The binding site on this MoaD family protein poses a mixed chemical problem. Aromatic and aliphatic side chains lie on its strands among charged residues, next to a glycine-rich C-terminal tail that offers largely backbone. The binder, an antibody Fv, has to accommodate all three kinds of surface.

Target sequence: MKIRFGNMVDNLVGIKEIEVCGRSLDEIFKNLSSSLKKNVNLLIDEKRESVYLVVENDGKFLKNWVIALHNGVNLLDIDRDALQDGELVIFVPVSGG

Starting Fv: VH: QVQLQESGPGLVKPSETLSLTCTVSGFSEDHDNSHWVRQAPGKGLEWLGVIDDDDPAKYNTPFTSRLTISVDTSKNQFSLKLSSVTAADTAVYYCARDHKAILIHWGQGTLVTVSS VL: EIVLTQSPDFQSVTPKEKVTITCRASQSVYIMLHWYQQKPDQSPKLLIKHISKLMSGIPSRFSGSGSGTDFTLTINSLEAEDAATYYCQQSVVAPVTFGQGTKLEIK

Here is the predicted structure of the unmutated complex.
């Protein structure tokens, strides 16, 4: 899985893009965190239809609302149990702030 | 239902400050922010800026020196002040609310004319 | 700043015909491309969000398509009430930008 971070998320995470292995979002973000030596996770709130990027910085977890796209499609609109290889793009839109 | 209404003077003299207030009624959802957009007569839509309750406003580049957007959460209001106006600032001014960066709710707009 | 360029600027159209309006972005806006309708003396009305998601209450003759930098609004069978100006808008980055507008008139 290639992961691209844009629109200020790259500053929060510390890189613009990286390729990580994984067959699930949990495995992908576990491997991403190991590679970065920094806890980075997605939190999906099904009730609010929202995705958050959660980043640990100095013992604090910073929760950021994001748009997450898998192969150009909103992560909320796909079957995440059948996640295919490809590209994740994660960014904060204008109002996310 | 979110509803927005602009209020303020419809006539402003050149070099003075244009001042408008938007009153928001109804419940906002998570990730909702307040915007100002204007439209000169017969022209397109021009975004002015955005503010939320907790962060400084963001402004469109041409307006960074003249524009102030502020919020009063106790009154469910947000405001626009545009200093040193000219005839080029004559426009219909809209307030709007977004949901997740999508401008869904718009006021009816108020015409502000800059004239002697 | 992301520039959105619409085409055409103006179109006079016979009722029942198909109308196509294009929007081209100067850089990728991902899925953050939205379409608005504005009738004379009215505020803009959101028609379509995220390229192709039709808002509640909008007639099914409206549709959106495209990806990345090239987007299309389609009105499959134009009705007289569709006479309006149409704007595309991106919300990926500040400043928020609109296309210059496309005015549709009925012949």
């Amino acid at each position: 899985m290639k992961i691209r971070f844009g629109n200020m998320v790259d500053n929060l995470v510390g890189i613009k893009e990286i390729e990580v292995c994984g067959r699930s979002l949990d495995e992908i973000f576990k491997n991403l965190s190991s590679s970065l030596k920094k806890n980075v996770n997605l939190l999906i709130d099904e009730k609010r239809e929202s995705v958050y990027l959660v980043v640990e910085n100095d013992g604090k977890f910073l929760k950021n609302w994001v748009i997450a796209l898998h192969n150009g499609v909103n992560l909320l609109d796909i079957d995440r149990d059948a996640l295919q290889d490809g590209e994740l793009v994660i960014f904060v839109p204008v109002s996310g702030g | 239902q979110v509803q927005l209404q602009e209020s303020g003077p419809g006539l402003v003299k050149p070099s003075e400050t244009l001042s408008l207030t938007c009153t928001v009624s109804g419940f906002s959802e998570d990730h909702d922010n307040s915007h100002w957009v204007r439209q000169a007569p017969g022209k397109g839509l021009e975004w002015l800026g955005v503010i939320d309750d907790d962060d400084p406003a963001k402004y469109n580049t041409p307006f960074t020196s003249r524009l102030t957007i502020s919020v009063d959460t106790s009154k469910n209001q947000f405001s626009l002040k545009l200093s040193s106006v000219t005839a080029a600032d004559t426009a219909v001014y809209y307030c709007a609310r977004d949901h997740k960066a999508i401008l869904i709710h718009w006021g009816q707009g108020t015409l502000v004319t800059v004239s002697s | 700043e992301i520039v959105l360029t619409q085409s055409p600027d103006f179109q006079s159209v016979t009722p029942k015909e198909k109308v196509t309006i294009t929007c081209r972005a100067s850089q990728s806006v991902y899925i953050m491309l939205h379409w608005y309708q504005q009738k004379p003396d009215q505020s803009p009305k959101l028609l379509i969000k995220h390229i192709s998601k039709l808002m509640s209450g909008i007639p099914s003759r409206f549709s959106g398509s495209g990806s990345g930098t090239d987007f299309t609004l389609t009105i499959n069978s134009l009705e007289a009430e569709d006479a309006a100006t149409y704007y595309c808008q991106q919300s990926v980055v500040a400043p928020v930008t609109f296309g210059q507008g496309t005015k549709l008139e009925i012949k």

All structures and outcomes here are computed predictions, not laboratory results. Binder residues carry H: or L: for the heavy or light chain, target residues have no prefix, and numbering is sequential along each chain. Each design makes one change to the parent sequence, the best design up to that point.

## Design 1: H:D30→W

The predicted interface with H:D30→W is likely worse than that of the parent sequence. The CDR-H1 aspartate forms a salt bridge with R48, whereas tryptophan rests against Y52. The aromatic contact apparently does not compensate for the lost charge or the added bulk.

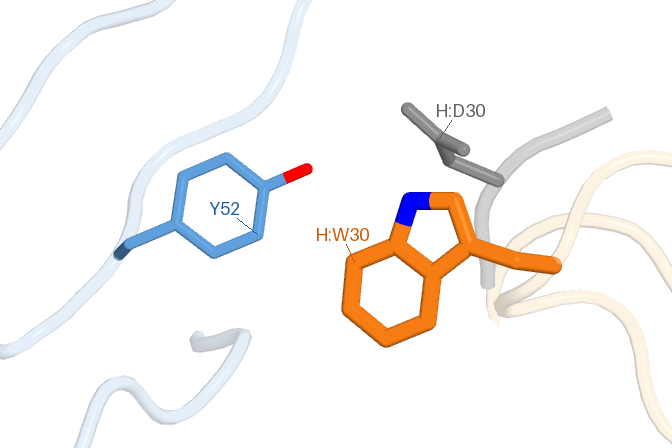
H:D30→W near Y52, with the old binder overlaid on the new pose (old side chain gray, new orange, target residues blue). These views use one predicted model apiece and draw its polar contacts as dashes; some don't hold up in repeat predictions, and the text doesn't count them.

## Design 2: L:Y30→E

Owing to L:Y30→E, the modelled complex strengthens, and the change is kept. Tyrosine in CDR-L1 lies against L69, V89 and F91. Glutamate retains only the F91 contact but adds a salt bridge with R4. That charge pair seems to outweigh the lost packing, including that of L:M32 against I67.

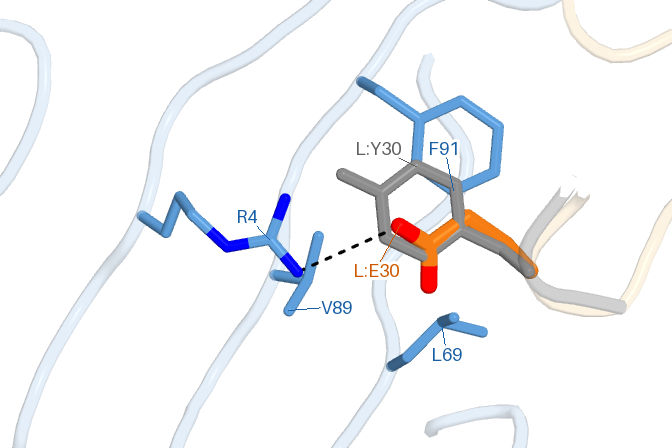
L:Y30→E with R4, L69, V89 and F91.

## Design 3: L:K53→R

The L:K53→R variant is predicted to bind the target less well, so lysine stays. Both residues form a salt bridge from CDR-L2 to D77, and the contacts do not explain the difference.

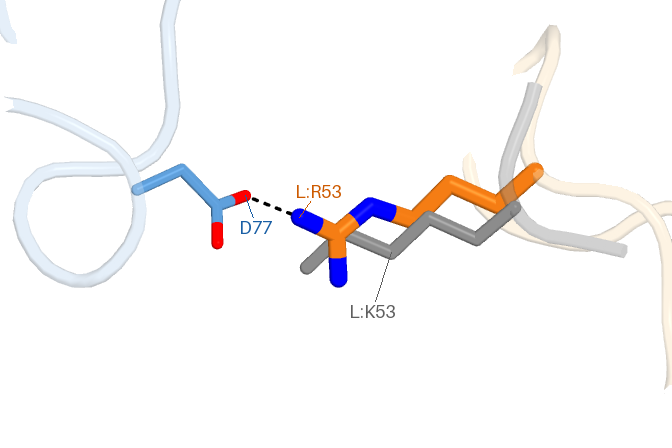
L:K53→R beside D77.

## Design 4: L:V92→F

After L:V92→F, the binder is expected to gain affinity, and the change is carried forward. This CDR-L3 position keeps its backbone hydrogen bond to N7 and its contact with F91, while the ring adds packing against N7. Fuller coverage of the surface may account for the gain, along with a new hydrogen bond from H:N33 to the G96 backbone.

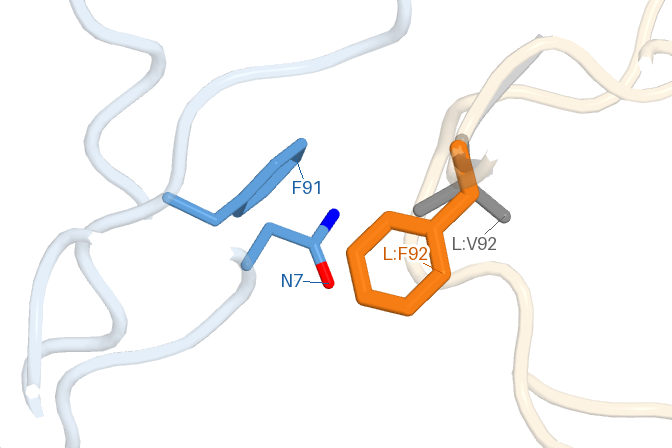
L:V92→F with N7 and F91.

## Design 5: H:K58→I

The H:K58→I variant is predicted to bind less tightly than the parent sequence and is dropped. The CDR-H2 lysine hydrogen-bonds to the backbone of S95 and G97, while isoleucine makes no lasting contact. H:N33, H:H35 and H:D98 gain bonds to S95, but H:N33 releases G96 and H:V50 loses its packing against the tail. The new bonds apparently cannot replace the original grip.

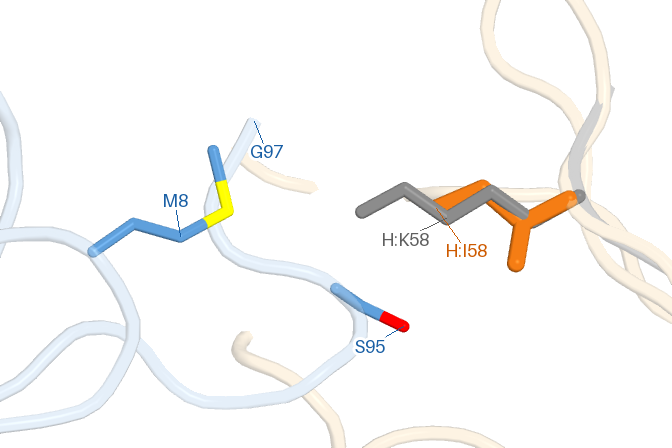
H:K58→I with M8, S95 and G97.

## Design 6: H:A101→E

In the presence of H:A101→E, predicted binding is greatly diminished. Alanine in CDR-H3 touches only P93. Glutamate contacts W65 and P93 through S95 and hydrogen-bonds to S95, while H:N33 loses its bond to G96. Despite its extra contacts, a larger, charged side chain probably crowds this largely nonpolar spot.

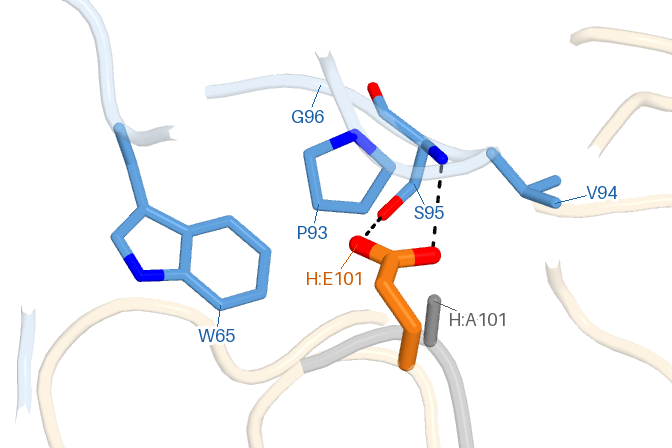
H:A101→E among W65 and P93 through G96.

## Design 7: H:D30→E

The computed interface with H:D30→E is about equal to that of the parent sequence, which is retained. By this stage the aspartate only grazes R48, and glutamate merely brushes R48 and Y52. The length of the acid seems to matter little at this edge.

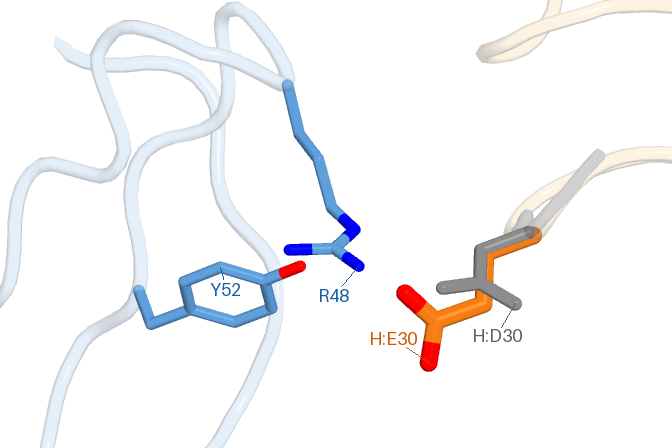
H:D30→E near R48 and Y52.

## Design 8: H:A101→M

With H:A101→M, the modelled complex weakens sharply. Alanine sits against P93, but the methionine variant cannot be placed reliably, so its contacts are unknown. Since neutral methionine and charged glutamate both fare badly, size is the likely shared problem.

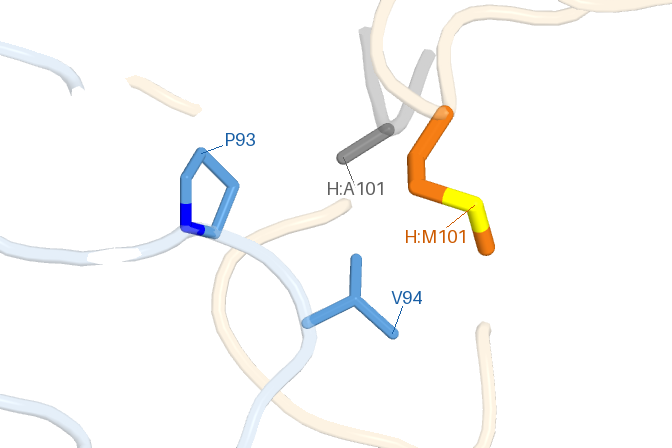
H:A101→M with P93 and V94.

## Design 9: H:K100→Q

The H:K100→Q variant is predicted to bind far worse. Glutamine preserves the CDR-H3 lysine's hydrogen bond to S50 and its packing against W65, but loses the bonds to the R48 and E49 backbone. Contacts along the tail also rearrange. Lysine's reach and charged amine probably suit these backbone carbonyls better than a shorter, neutral amide does.

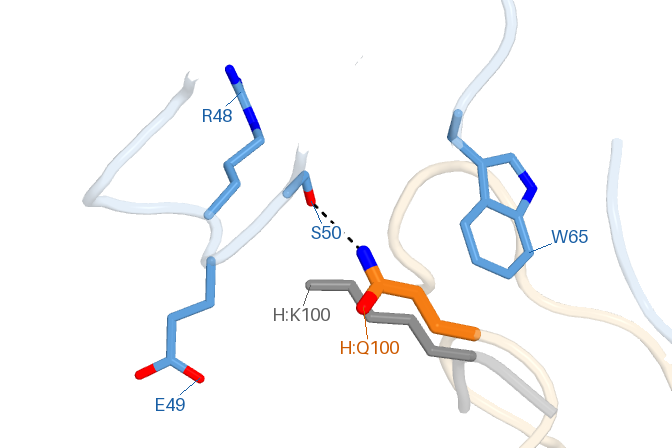
H:K100→Q with R48, E49, S50 and W65.

## Design 10: L:V96→L

After L:V96→L, the binder is expected to lose affinity relative to the parent sequence. Either residue contacts V94 from CDR-L3. With leucine, L:F92 gains a backbone bond to V94, but H:N33 and H:V50 lose contacts farther along the tail. The longer side chain may nudge the tail away from the heavy chain.

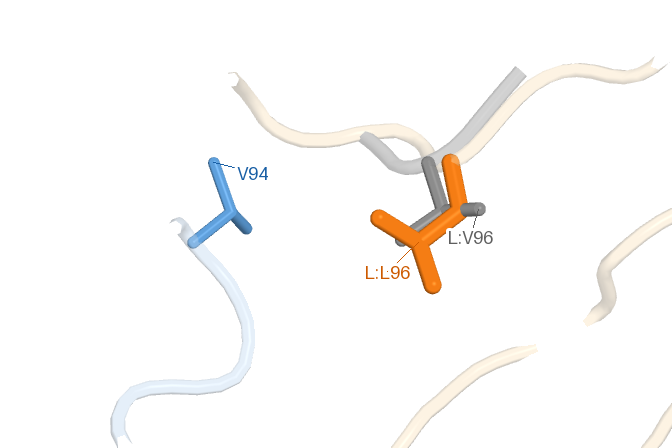
L:V96→L beside V94.

## Design 11: L:V93→T

The L:V93→T variant is predicted to bind about as well as the parent sequence and is not adopted. Valine and the similarly shaped threonine both only skim N7 and V94, so the added hydroxyl seems to have little to act on.

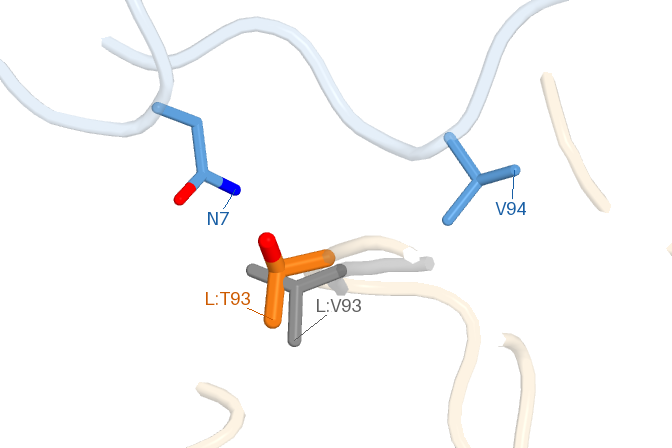
L:V93→T near N7 and V94.

## Design 12: H:P56→N

In the presence of H:P56→N, modelled binding appears enhanced, and the change joins the parent sequence. Proline in CDR-H2 hardly reaches G96 and G97. Asparagine settles against G97 and H:D52 gains a hydrogen bond to the G97 backbone, although H:V50 loses contact with G96 and H:D55 with G97. Removing the rigid proline may let the loop fit the end of the tail better.

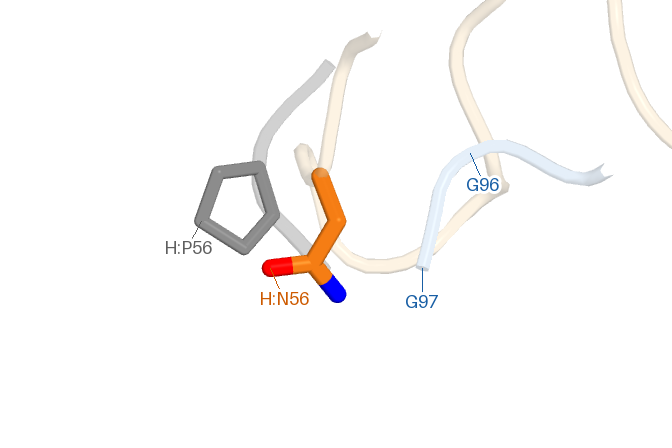
H:P56→N with G96 and G97.

## Design 13: L:A94→V

The predicted interface with L:A94→V is likely worse than that of the parent sequence. The CDR-L3 alanine makes only glancing contact with the target's V94, whereas valine packs against it. Added nonpolar contact would ordinarily help, so the contacts leave this loss unexplained.

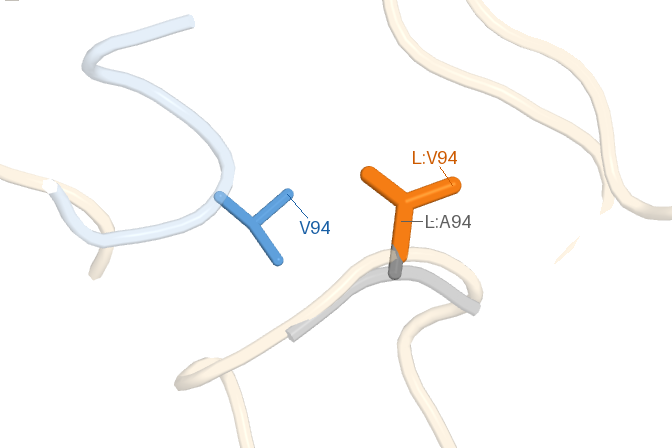
L:A94→V beside the target's V94.

## Design 14: H:N33→V

Owing to H:N33→V, the modelled complex weakens. The CDR-H1 asparagine lies against S95 and hydrogen-bonds to the G96 backbone, while valine scarcely meets either. The contacts of H:V50 with S95, H:D52 with G97 and L:M32 with I67 also disappear. The amide probably helps position the tail for neighbouring residues.

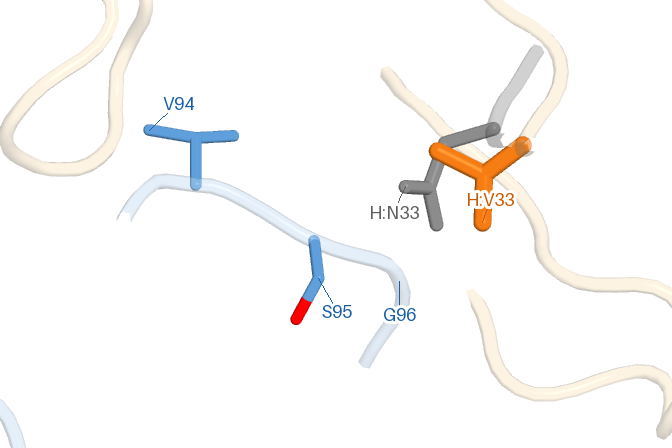
H:N33→V with V94, S95 and G96.

## Design 15: H:K58→I

The H:K58→I variant, now made in a parent sequence containing H:N56, is again predicted to bind worse. This time isoleucine packs against G96 and G97, but the lysine's bond to the S95 backbone is gone, as are the bonds from H:N33 and H:D52 to the tail. Nonpolar contact seems a poor substitute for this network.

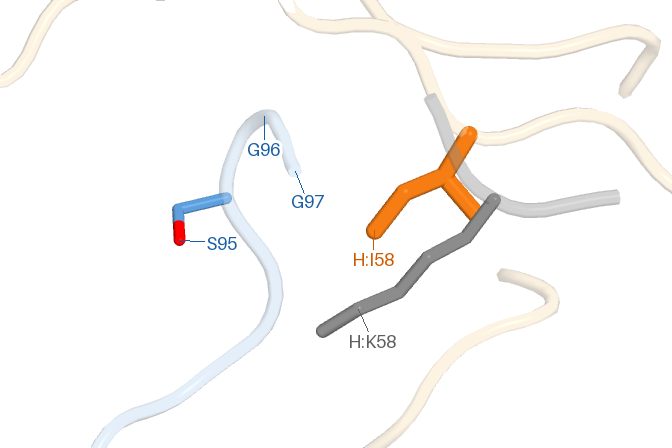
H:K58→I with S95, G96 and G97.

## Design 16: L:V96→S

After L:V96→S, predicted affinity is on a par with the parent sequence, and valine stays. Serine largely gives up the contact with V94, but L:S91 now packs there, which may compensate. Taken with the leucine result, this suggests that the position tolerates shrinking better than growing.

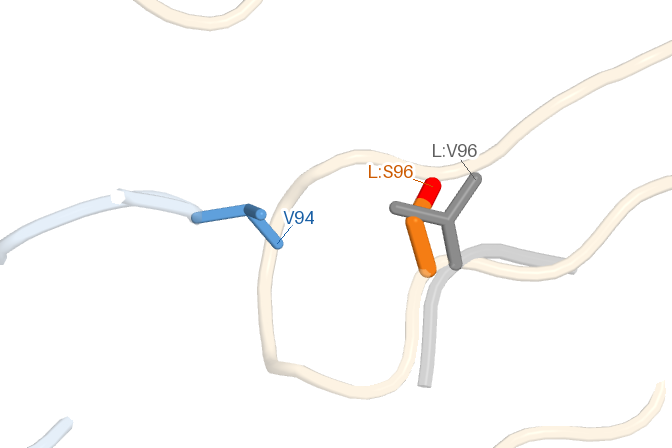
L:V96→S beside V94.

## Design 17: L:V93→Q

The L:V93→Q variant is expected to bind about as well as the parent sequence and is not kept. Glutamine forms a hydrogen bond to N7, where valine makes only marginal contact with N7 and V94. The new bond may do little more than replace bonds to water.

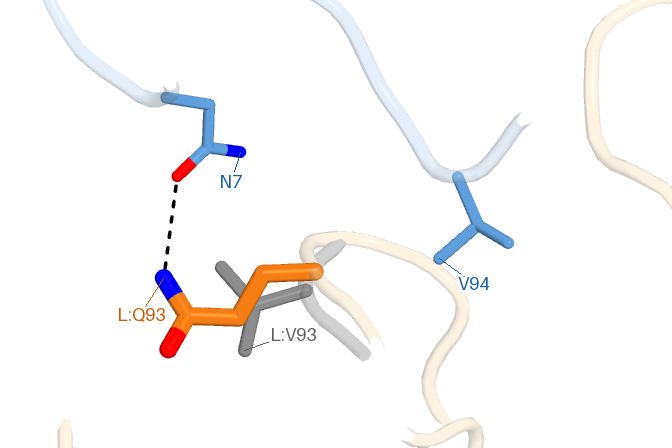
L:V93→Q with N7 and V94.

## Design 18: H:K58→L

With H:K58→L, computed binding is strongly diminished. Leucine loses the hydrogen bond to the S95 backbone and only brushes S95 and G97. H:N56 gains a backbone bond to G97, but H:N33 and H:V50 lose their hold on the tail. Like isoleucine, leucine has no side-chain donor, a likely cause of the loss, although the contacts do not show why it costs more.

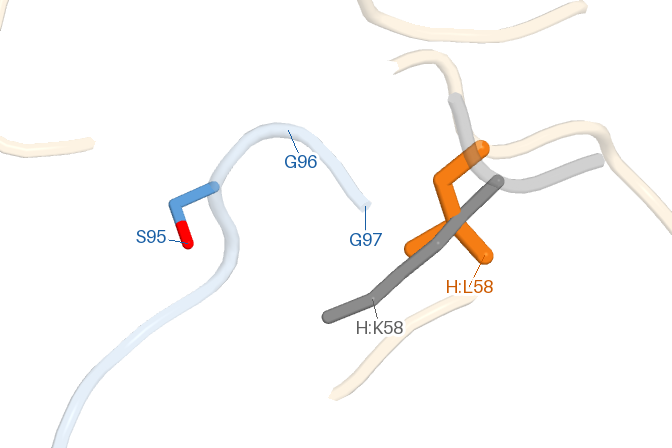
H:K58→L with S95, G96 and G97.

## The resulting design

The best design combines L:Y30→E, L:V92→F and H:P56→N. Its interface is modelled with confidence and is predicted to be far better than that of the starting Fv.

Final Fv: VH: QVQLQESGPGLVKPSETLSLTCTVSGFSEDHDNSHWVRQAPGKGLEWLGVIDDDDNAKYNTPFTSRLTISVDTSKNQFSLKLSSVTAADTAVYYCARDHKAILIHWGQGTLVTVSS VL: EIVLTQSPDFQSVTPKEKVTITCRASQSVEIMLHWYQQKPDQSPKLLIKHISKLMSGIPSRFSGSGSGTDFTLTINSLEAEDAATYYCQQSFVAPVTFGQGTKLEIK

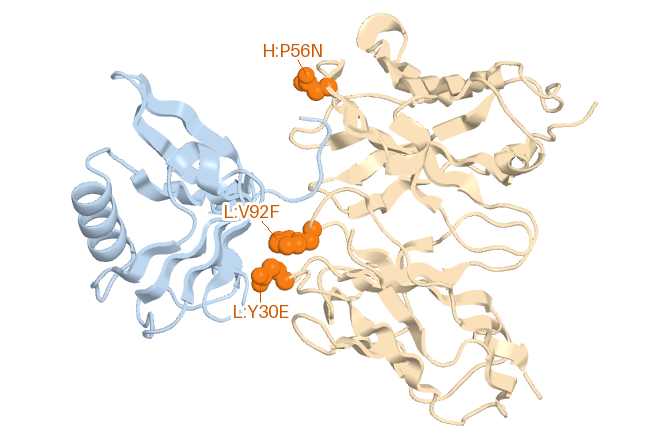
The whole final complex, with the target pale blue, the binder pale orange and the side chains that differ from the start as orange spheres.

## What the target wants

Along the tail from S95 to G97, the predictions favor polar side chains: H:N33, H:D52 and H:K58 hydrogen-bond to the backbone, and H:N56 packs against the last residue. They also favor lysine at H:100, where it reaches S50 and the backbone of R48 and E49.

Across the nonpolar surface, the favored binder places H:H31 against W65, L:I31 against L69, L:M32 against I67, F91 and P93, and an aromatic ring at L:92 against F91 and N7. Complementary charges complete the interface, with glutamate at L:30 for R4 and lysine, in preference to arginine, at L:53 for D77.

The predictions disfavor enlarging the alanines at H:101 and L:94 or the valine at L:96, placing tryptophan at H:30, and exchanging the hydrogen-bond donors at H:33 and H:58 for aliphatic side chains. L:93 tolerates both polar replacements tried. Near P93 and V94, they favor small side chains even when larger ones make more contact.